# Design review: a minibinder against peptidyl-prolyl cis-trans isomerase

The target is a peptidyl-prolyl cis-trans isomerase from Amniota.

Target sequence: LRLHFSCFNNGCSVTLHTDVGDIKIEVFCERTPKTCENFLALCASNYYNGCIFHRNIKGFMVQTGDPTGTGRGGSSIWGKKFEDEYSEYLKHSVRGVVSMANNGPNTNGSQFFITYGKQPHLDMKYTVFGKVIDGLETLDELEKLPVNEKTYRPLNDVHIKDITIHANPFAQ

Starting binder: ISEEDLLKAKQMLMIQSPDYNSDVEEEFEKFVYKRAEELGLKSLTPDDYSMIVQEFLALKKAQ

Folding the sequences together gives this model.
Amino acid sequence: LRLHFSCFNNGCSVTLHTDVGDIKIEVFCERTPKTCENFLALCASNYYNGCIFHRNIKGFMVQTGDPTGTGRGGSSIWGKKFEDEYSEYLKHSVRGVVSMANNGPNTNGSQFFITYGKQPHLDMKYTVFGKVIDGLETLDELEKLPVNEKTYRPLNDVHIKDITIHANPFAQ
Amino acid sequence: ISEEDLLKAKQMLMIQSPDYNSDVEEEFEKFVYKRAEELGLKSLTPDDYSMIVQEFLALKKAQ
Repeated sequence: LRLHFSCFNNGCSVTLHTDVGDIKIEVFCERTPKTCENFLALCASNYYNGCIFHRNIKGFMVQTGDPTGTGRGGSSIWGKKFEDEYSEYLKHSVRGVVSMANNGPNTNGSQFFITYGKQPHLDMKYTVFGKVIDGLETLDELEKLPVNEKTYRPLNDVHIKDITIHANPFAQ
Repeated sequence: ISEEDLLKAKQMLMIQSPDYNSDVEEEFEKFVYKRAEELGLKSLTPDDYSMIVQEFLALKKAQ
């Protein structure tokens, strides 16, 4: 039986339940369908459960989504890197933008980051696929956490404990 | 090049490199200034940041 992870449902959202609070994220299924399919499938498979925020840079962004916790790991739901999905309408324009990390063009896997502010130099280089719609106070708490001065790794690991995937709001 | 340009280039490297630390940062800063001078750039665009980061990572991989 083939599971269908449709990204055509506007208002798909998830809540990251973290050690320091909840972060609710809307994902942009229409403009970034492959990225959202990957992200939602990884959430549904508990792939992110127990992941840490392995890099946290005040004024810039916080990065997570590597189940190894090293920054070197993570794979897409397909087991291979996949293409970028840029849009003129989806930019790193505000605090709380959710975007895929990569190590060059078309190298998306599982790692993602959440911006602490406007970062226009990342536009058209990283796929924006969501935004924080609730829990900005959790983001504030994350940003304040002490980190290793050399690596920006939080001194005490902060985990995504689990993720709630909210049903398609259109089905309401 | 400006301190802002350098910061933006570093930020792009930070996302792409799991091995980022203060030693790599210092080496990268020198690389950015060197490449900007070689190319005659007085300021950097996002394409410049991306190119320089990828060149640096390719150089490190070749070592």

All structures and binding outcomes described here are computed, not measured.

## M14W, Q16L and P18T

Incorporating M14W, Q16L and P18T into the starting binder is predicted to reduce affinity sharply. In helix 1, W14 adds contact with target F60 and Y152, while binder Y20 loses Y152. L16 cannot keep glutamine's hydrogen bond to target Y126, and T18, in the following loop, gives up target G71 and R72. Any of these changes could be responsible, and the starting sequence remains the working design.

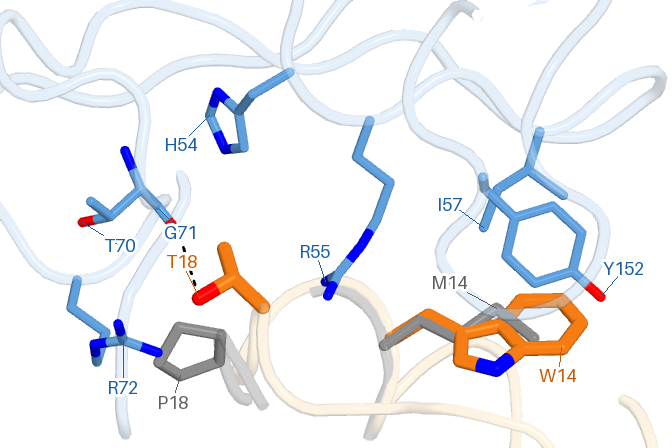
M14W and P18T near target R55, I57, R72 and Y152, with old side chains gray, new ones orange and target residues blue. These views use one predicted model apiece and draw its polar contacts as dashes; a bond that most other predictions lack is treated as absent in the text.

## Q11S, I15W and Y49G

With Q11S, I15W and Y49G, the binder is expected to hold the target far less firmly. The mutant cannot be placed reliably, so only the old contacts offer clues. Binder I15 sits in a hydrophobic pocket formed by target F60, A101, F113, L122 and Y126, where tryptophan may be too bulky. The other mutations cut back side chains that meet target H121.

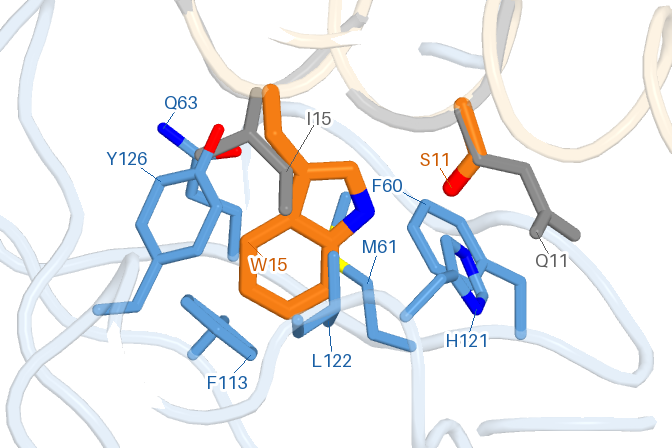
I15W and Q11S laid onto the working design's pose, beside target F60, F113 and H121.

## M14L, N21E and P46I

The predicted effect of M14L, N21E and P46I on binding, judged against the working design, is a large reduction. Binder L14 adds contact with target Y152, and I46 in helix 3 settles against target H121 and K125. However, binder M12 loses K125, and E21 scarcely reaches target K150 despite their opposite charges. The contacts do not clearly explain so large a drop.

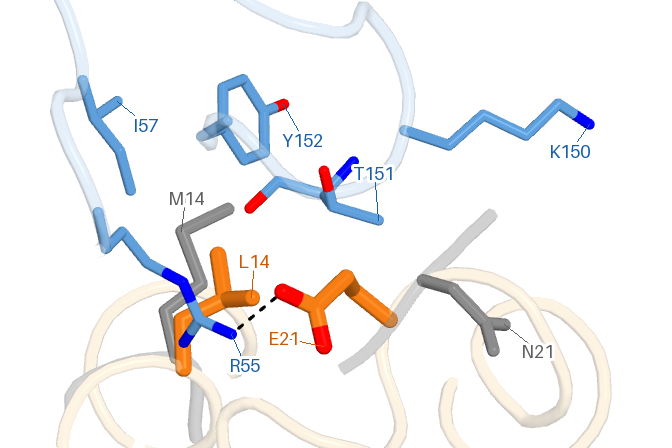
M14L and N21E with target R55, I57, K150 and Y152.

## Q11F

Q11F alone is predicted to weaken binding greatly. Binder Q11, in helix 1, lies against target F60 and hydrogen-bonds to target H121, whereas the mutant has no dependable bound arrangement. Phenylalanine is larger and lacks the amide that makes this bond, so the site probably needs a slim, polar side chain despite its aromatic surroundings.

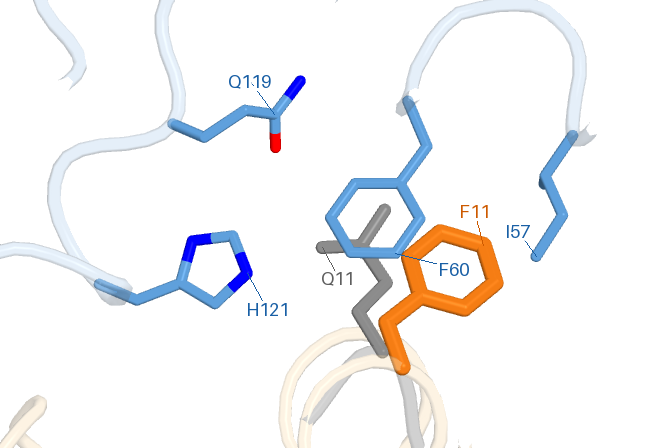
Q11F with target I57, F60, Q119 and H121.

## M12L

With M12L, the modelled binder holds the target less firmly. L12 keeps the backbone hydrogen bond and packing with target Y126 but no longer reaches target K125. Methionine's longer, unbranched chain may span these residues better, and added contact between binder Q11 and target H121 apparently does not compensate.

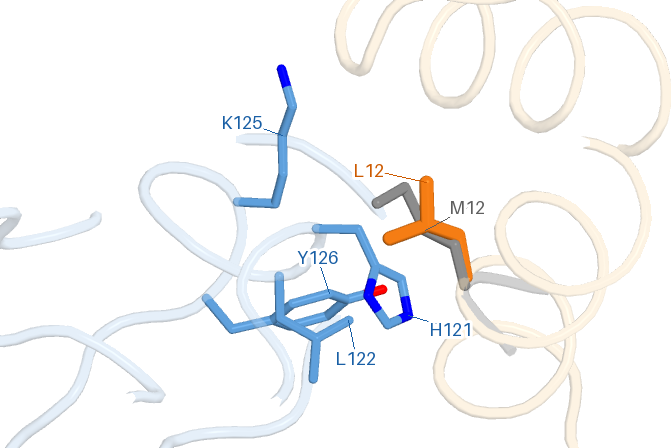
M12L beside target H121, L122, K125 and Y126.

## S17D

The computed effect of S17D on binding is an improvement, and it enters the working design. Serine and aspartate make the same backbone hydrogen bond from this loop position to target R55, so the contacts do not explain the gain. The negative charge may suit a surface carrying target R55 and R72, or aspartate may steady the loop.

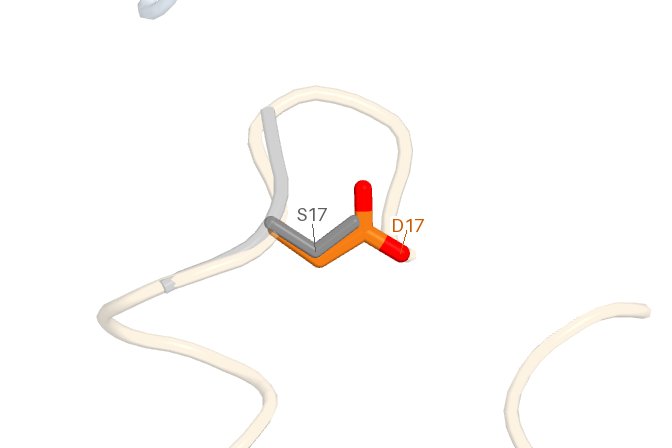
S17D, with no target residue close enough to be drawn.

## Q16S, Y20V and Q54R

Incorporating Q16S, Y20V and Q54R leaves predicted affinity about the same, and none is kept. The short binder S16 loses the hydrogen bond to target Y126, while V20 trades contact with target Y152 for a backbone hydrogen bond to target R55. From helix 3, R54 bonds to the backbone of target N103 and rests against G104. Gains and losses may cancel.

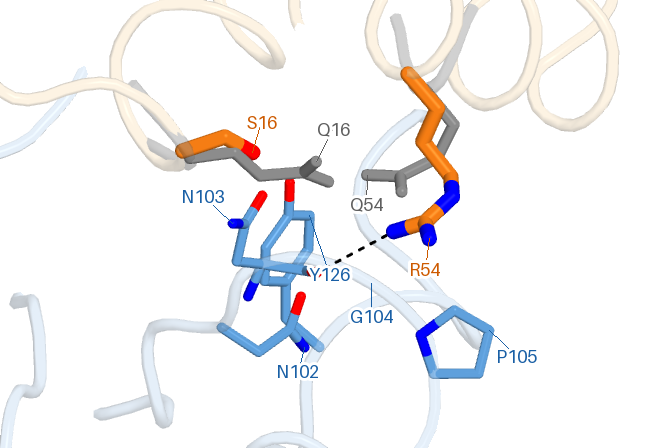
Q16S and Q54R with target N102, N103, G104 and Y126.

## M12W, I15V and Y49Q

With M12W, I15V and Y49Q, the binder's predicted hold is much weaker, and its position on the target becomes uncertain. Tryptophan could crowd target K125 and Y126, valine could underfill the hydrophobic pocket, and glutamine removes the ring that lay against target H121. Their separate effects are unknown.

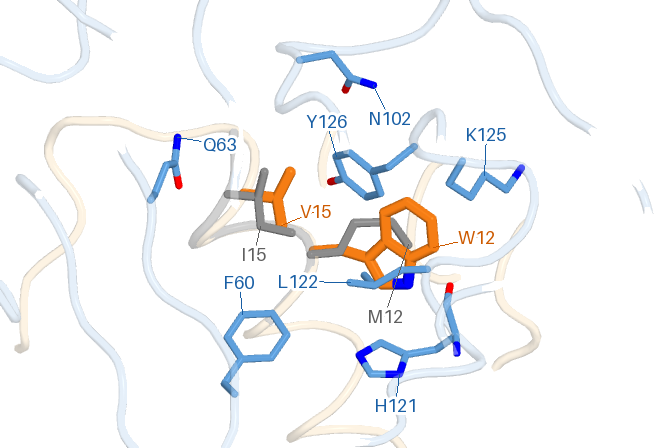
I15V and M12W laid onto the working design's pose, near target F60, L122, K125 and Y126.

## D19P

The modelled effect of D19P is a large loss of binding. Proline still touches target R72 but cannot form aspartate's salt bridge with it. Binder D17 and P18 also lose their backbone hydrogen bonds to target R55, suggesting that consecutive prolines bend the loop out of a useful shape.

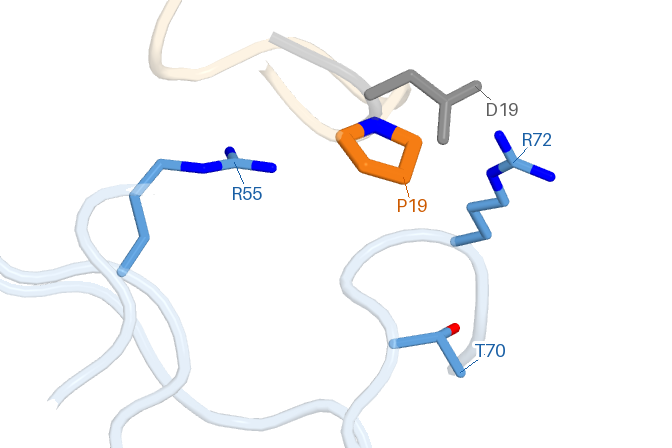
D19P with target R55, T70 and R72.

## P18G

Incorporating P18G is predicted to boost affinity, and it joins S17D in the working design. Glycine keeps the backbone hydrogen bond to target R55 while giving up proline's contact with target G71 and R72. Elsewhere, binder D19 adds packing against R72, D23 gains a salt bridge to target K150, and M14 exchanges target F60 for Y152, although M12 loses its backbone bond to target Y126. Glycine's flexibility may let the neighboring residues settle more favorably.

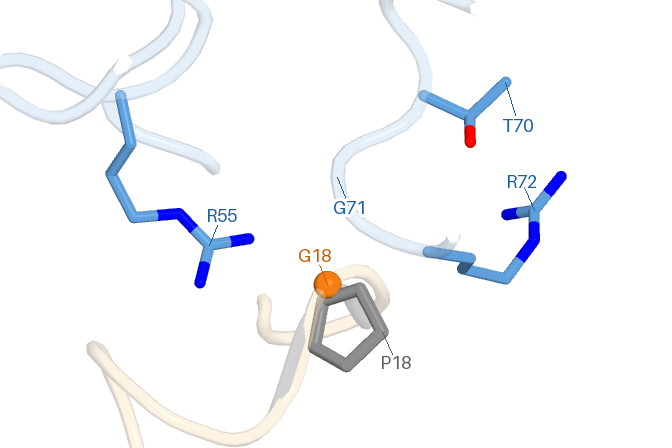
P18G beside target R55, T70, G71 and R72.

## Q16S, G18A and Q54R

With Q16S, G18A and Q54R, the binder is predicted to grip the target much less firmly. Binder S16 bonds to the backbone of target N102 in place of Y126, and R54 meets target P105 but loses the bond Q54 now makes to the backbone of target N103. Binder A18 regains target G71 and R72 while D19 loses its packing there, hinting that even a methyl group disturbs the loop.

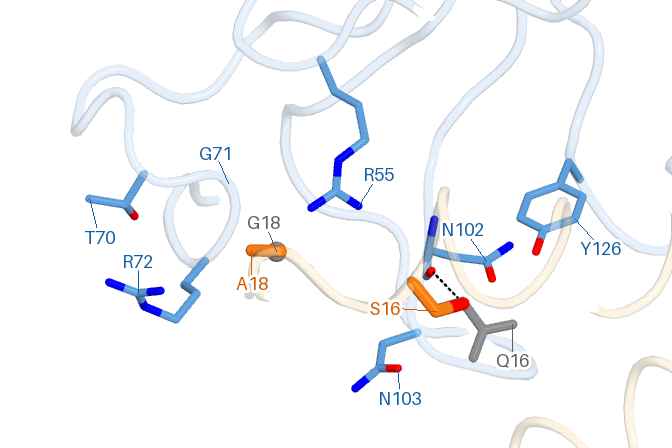
G18A and Q16S with target G71, R72, N102 and Y126.

## I15V, Y20F and Q54R

The expected effect of I15V, Y20F and Q54R on binding is a steep reduction. Binder V15 touches target M61 but loses A101, F113, L122 and a backbone bond to Q63. Binder F20 and D17 lose backbone bonds to target R55, though Q16 gains one, and R54 again trades target N103 for P105. The salt bridge to target K150 also goes. An underfilled pocket is a plausible cause, though not an isolated one.

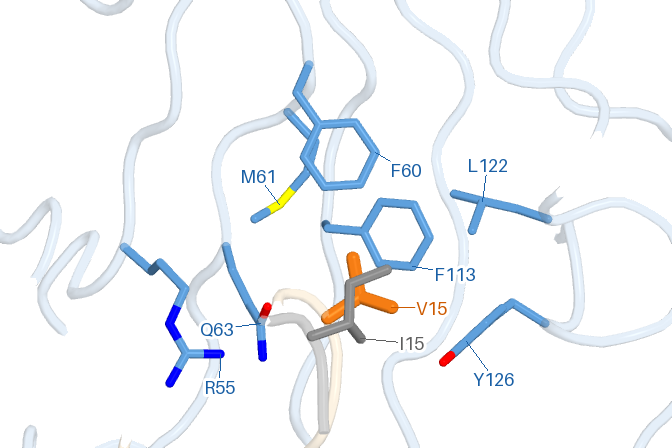
I15V among target F60, M61, F113, L122 and Y126.

## D47G

Introducing D47G is predicted to reduce affinity. Binder D47 forms a salt bridge from helix 3 to target K125, which glycine only grazes. Losing the charge pair is the simplest explanation, although glycine may also loosen the helix.

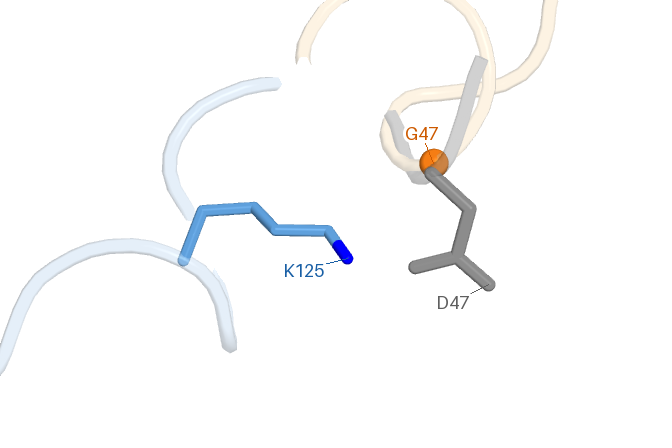
D47G beside target K125.

## M14I, D17L and Q54I

With M14I, D17L and Q54I, the computed hold on the target is far weaker. Binder I14 and L17 keep their backbone bonds to target R55, but I14 loses target Y152 and I54 loses the bond to target N103. Binder Y20's bond to R55 and D23's salt bridge to target K150 also disappear. Removing the previously favorable aspartate at position 17 may contribute.

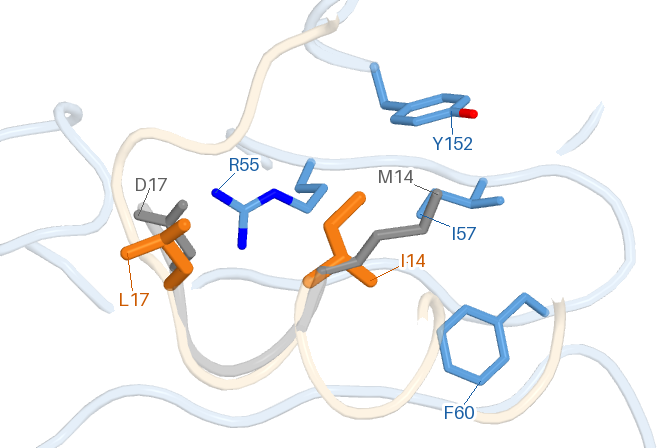
M14I and D17L with target R55, I57, F60 and Y152.

## G18A, S22L and L57S

Judged against the working design, G18A, S22L and L57S bring a reduction in predicted binding. Alanine again touches target G71 and R72 as binder D19 loses its packing there. In helix 2, L22 loses serine's backbone-to-backbone hydrogen bond with target K150, and D23 loses its salt bridge. Binder L57 only brushed target N103, so any effect of serine there may be indirect.

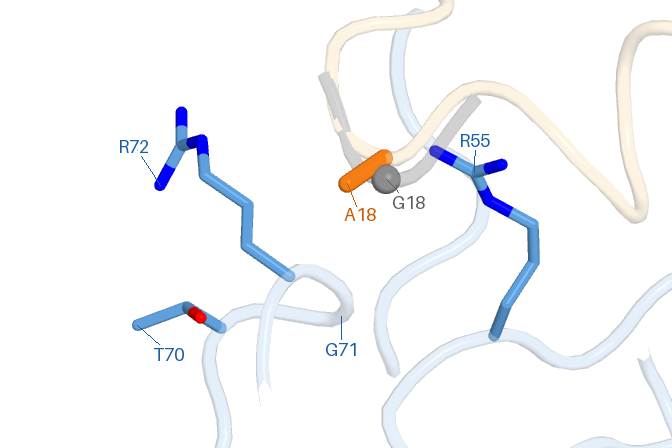
G18A near target R55, T70, G71 and R72.

## I15M

Incorporating I15M is expected to lower affinity greatly. Methionine keeps target F60, F113 and Y126 and adds M61, but loses A101, L122 and the backbone bond to Q63. Binder D19, Y20 and D23 lose contacts as well. This single mutation suggests that hydrophobicity is not enough, and that isoleucine's branched shape helps seat the wider interface.

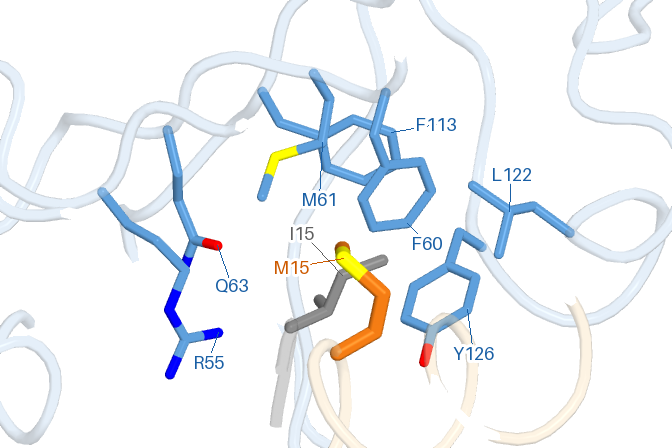
I15M among target F60, M61, Q63, F113 and L122.

## D23E, Y49M and Q54N

With D23E, Y49M and Q54N, the binder is predicted to hold the target more firmly, and all three are kept. Yet each site loses contact: E23 leaves target K150, M49 only skims target H121, and N54 drops the bond to target N103. In helix 1, M12 shifts from target K125 to H121 and Q16 adds packing against target Y126. That helix may sit better, but the contacts do not settle the cause, and no single mutation can be credited.

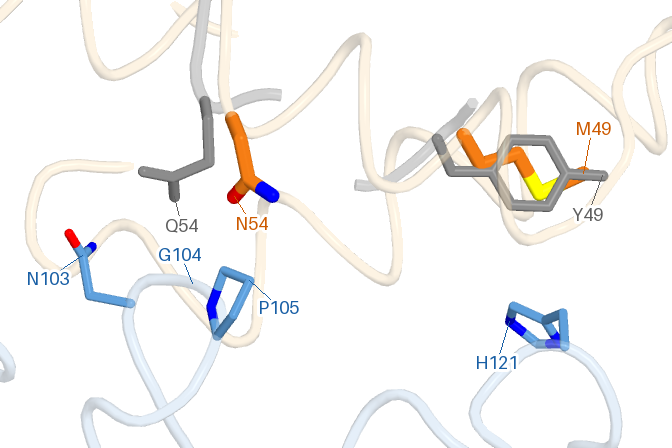
Q54N and Y49M with target N103, G104, P105 and H121.

## The final design

The best design carries S17D, P18G, D23E, Y49M and Q54N. Its predicted binding is far better than that of the starting design, and its interface is modelled with confidence.

Final sequence: ISEEDLLKAKQMLMIQDGDYNSEVEEEFEKFVYKRAEELGLKSLTPDDMSMIVNEFLALKKAQ

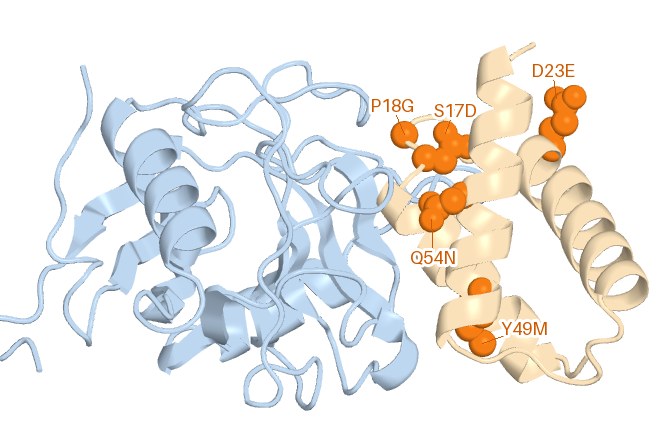
The final complex, with the target pale blue, the binder pale orange and side chains that differ from the start as orange spheres.

## What this target wants

The predictions favor an interface built on binder helix 1. Position 15 prefers isoleucine in the pocket lined by target F60, A101, F113, L122 and Y126. Around it, they favor a polar Q11 bonded to target H121 and a flexible M12 against target Y126. Binder M14 and Q16 also persist, although their replacements appear only in combinations.

In the loop, the predictions favor backbone hydrogen bonds to target R55, with aspartate at binder position 17 and glycine at 18. Acidic side chains at binder positions 19 and 47 pair with target R72 and K125, respectively. The salt bridge to target K150 appears dispensable, since the final design lacks it.

The mutations to avoid on direct computed evidence are Q11F, I15M and D19P, followed by the less costly M12L and D47G. Valine or tryptophan at 15 and alanine at 18 are suspect, but occur only alongside other mutations. Overall, the predictions favor a well-fitted pocket residue and an acidic, adaptable loop over simply adding bulk or contacts.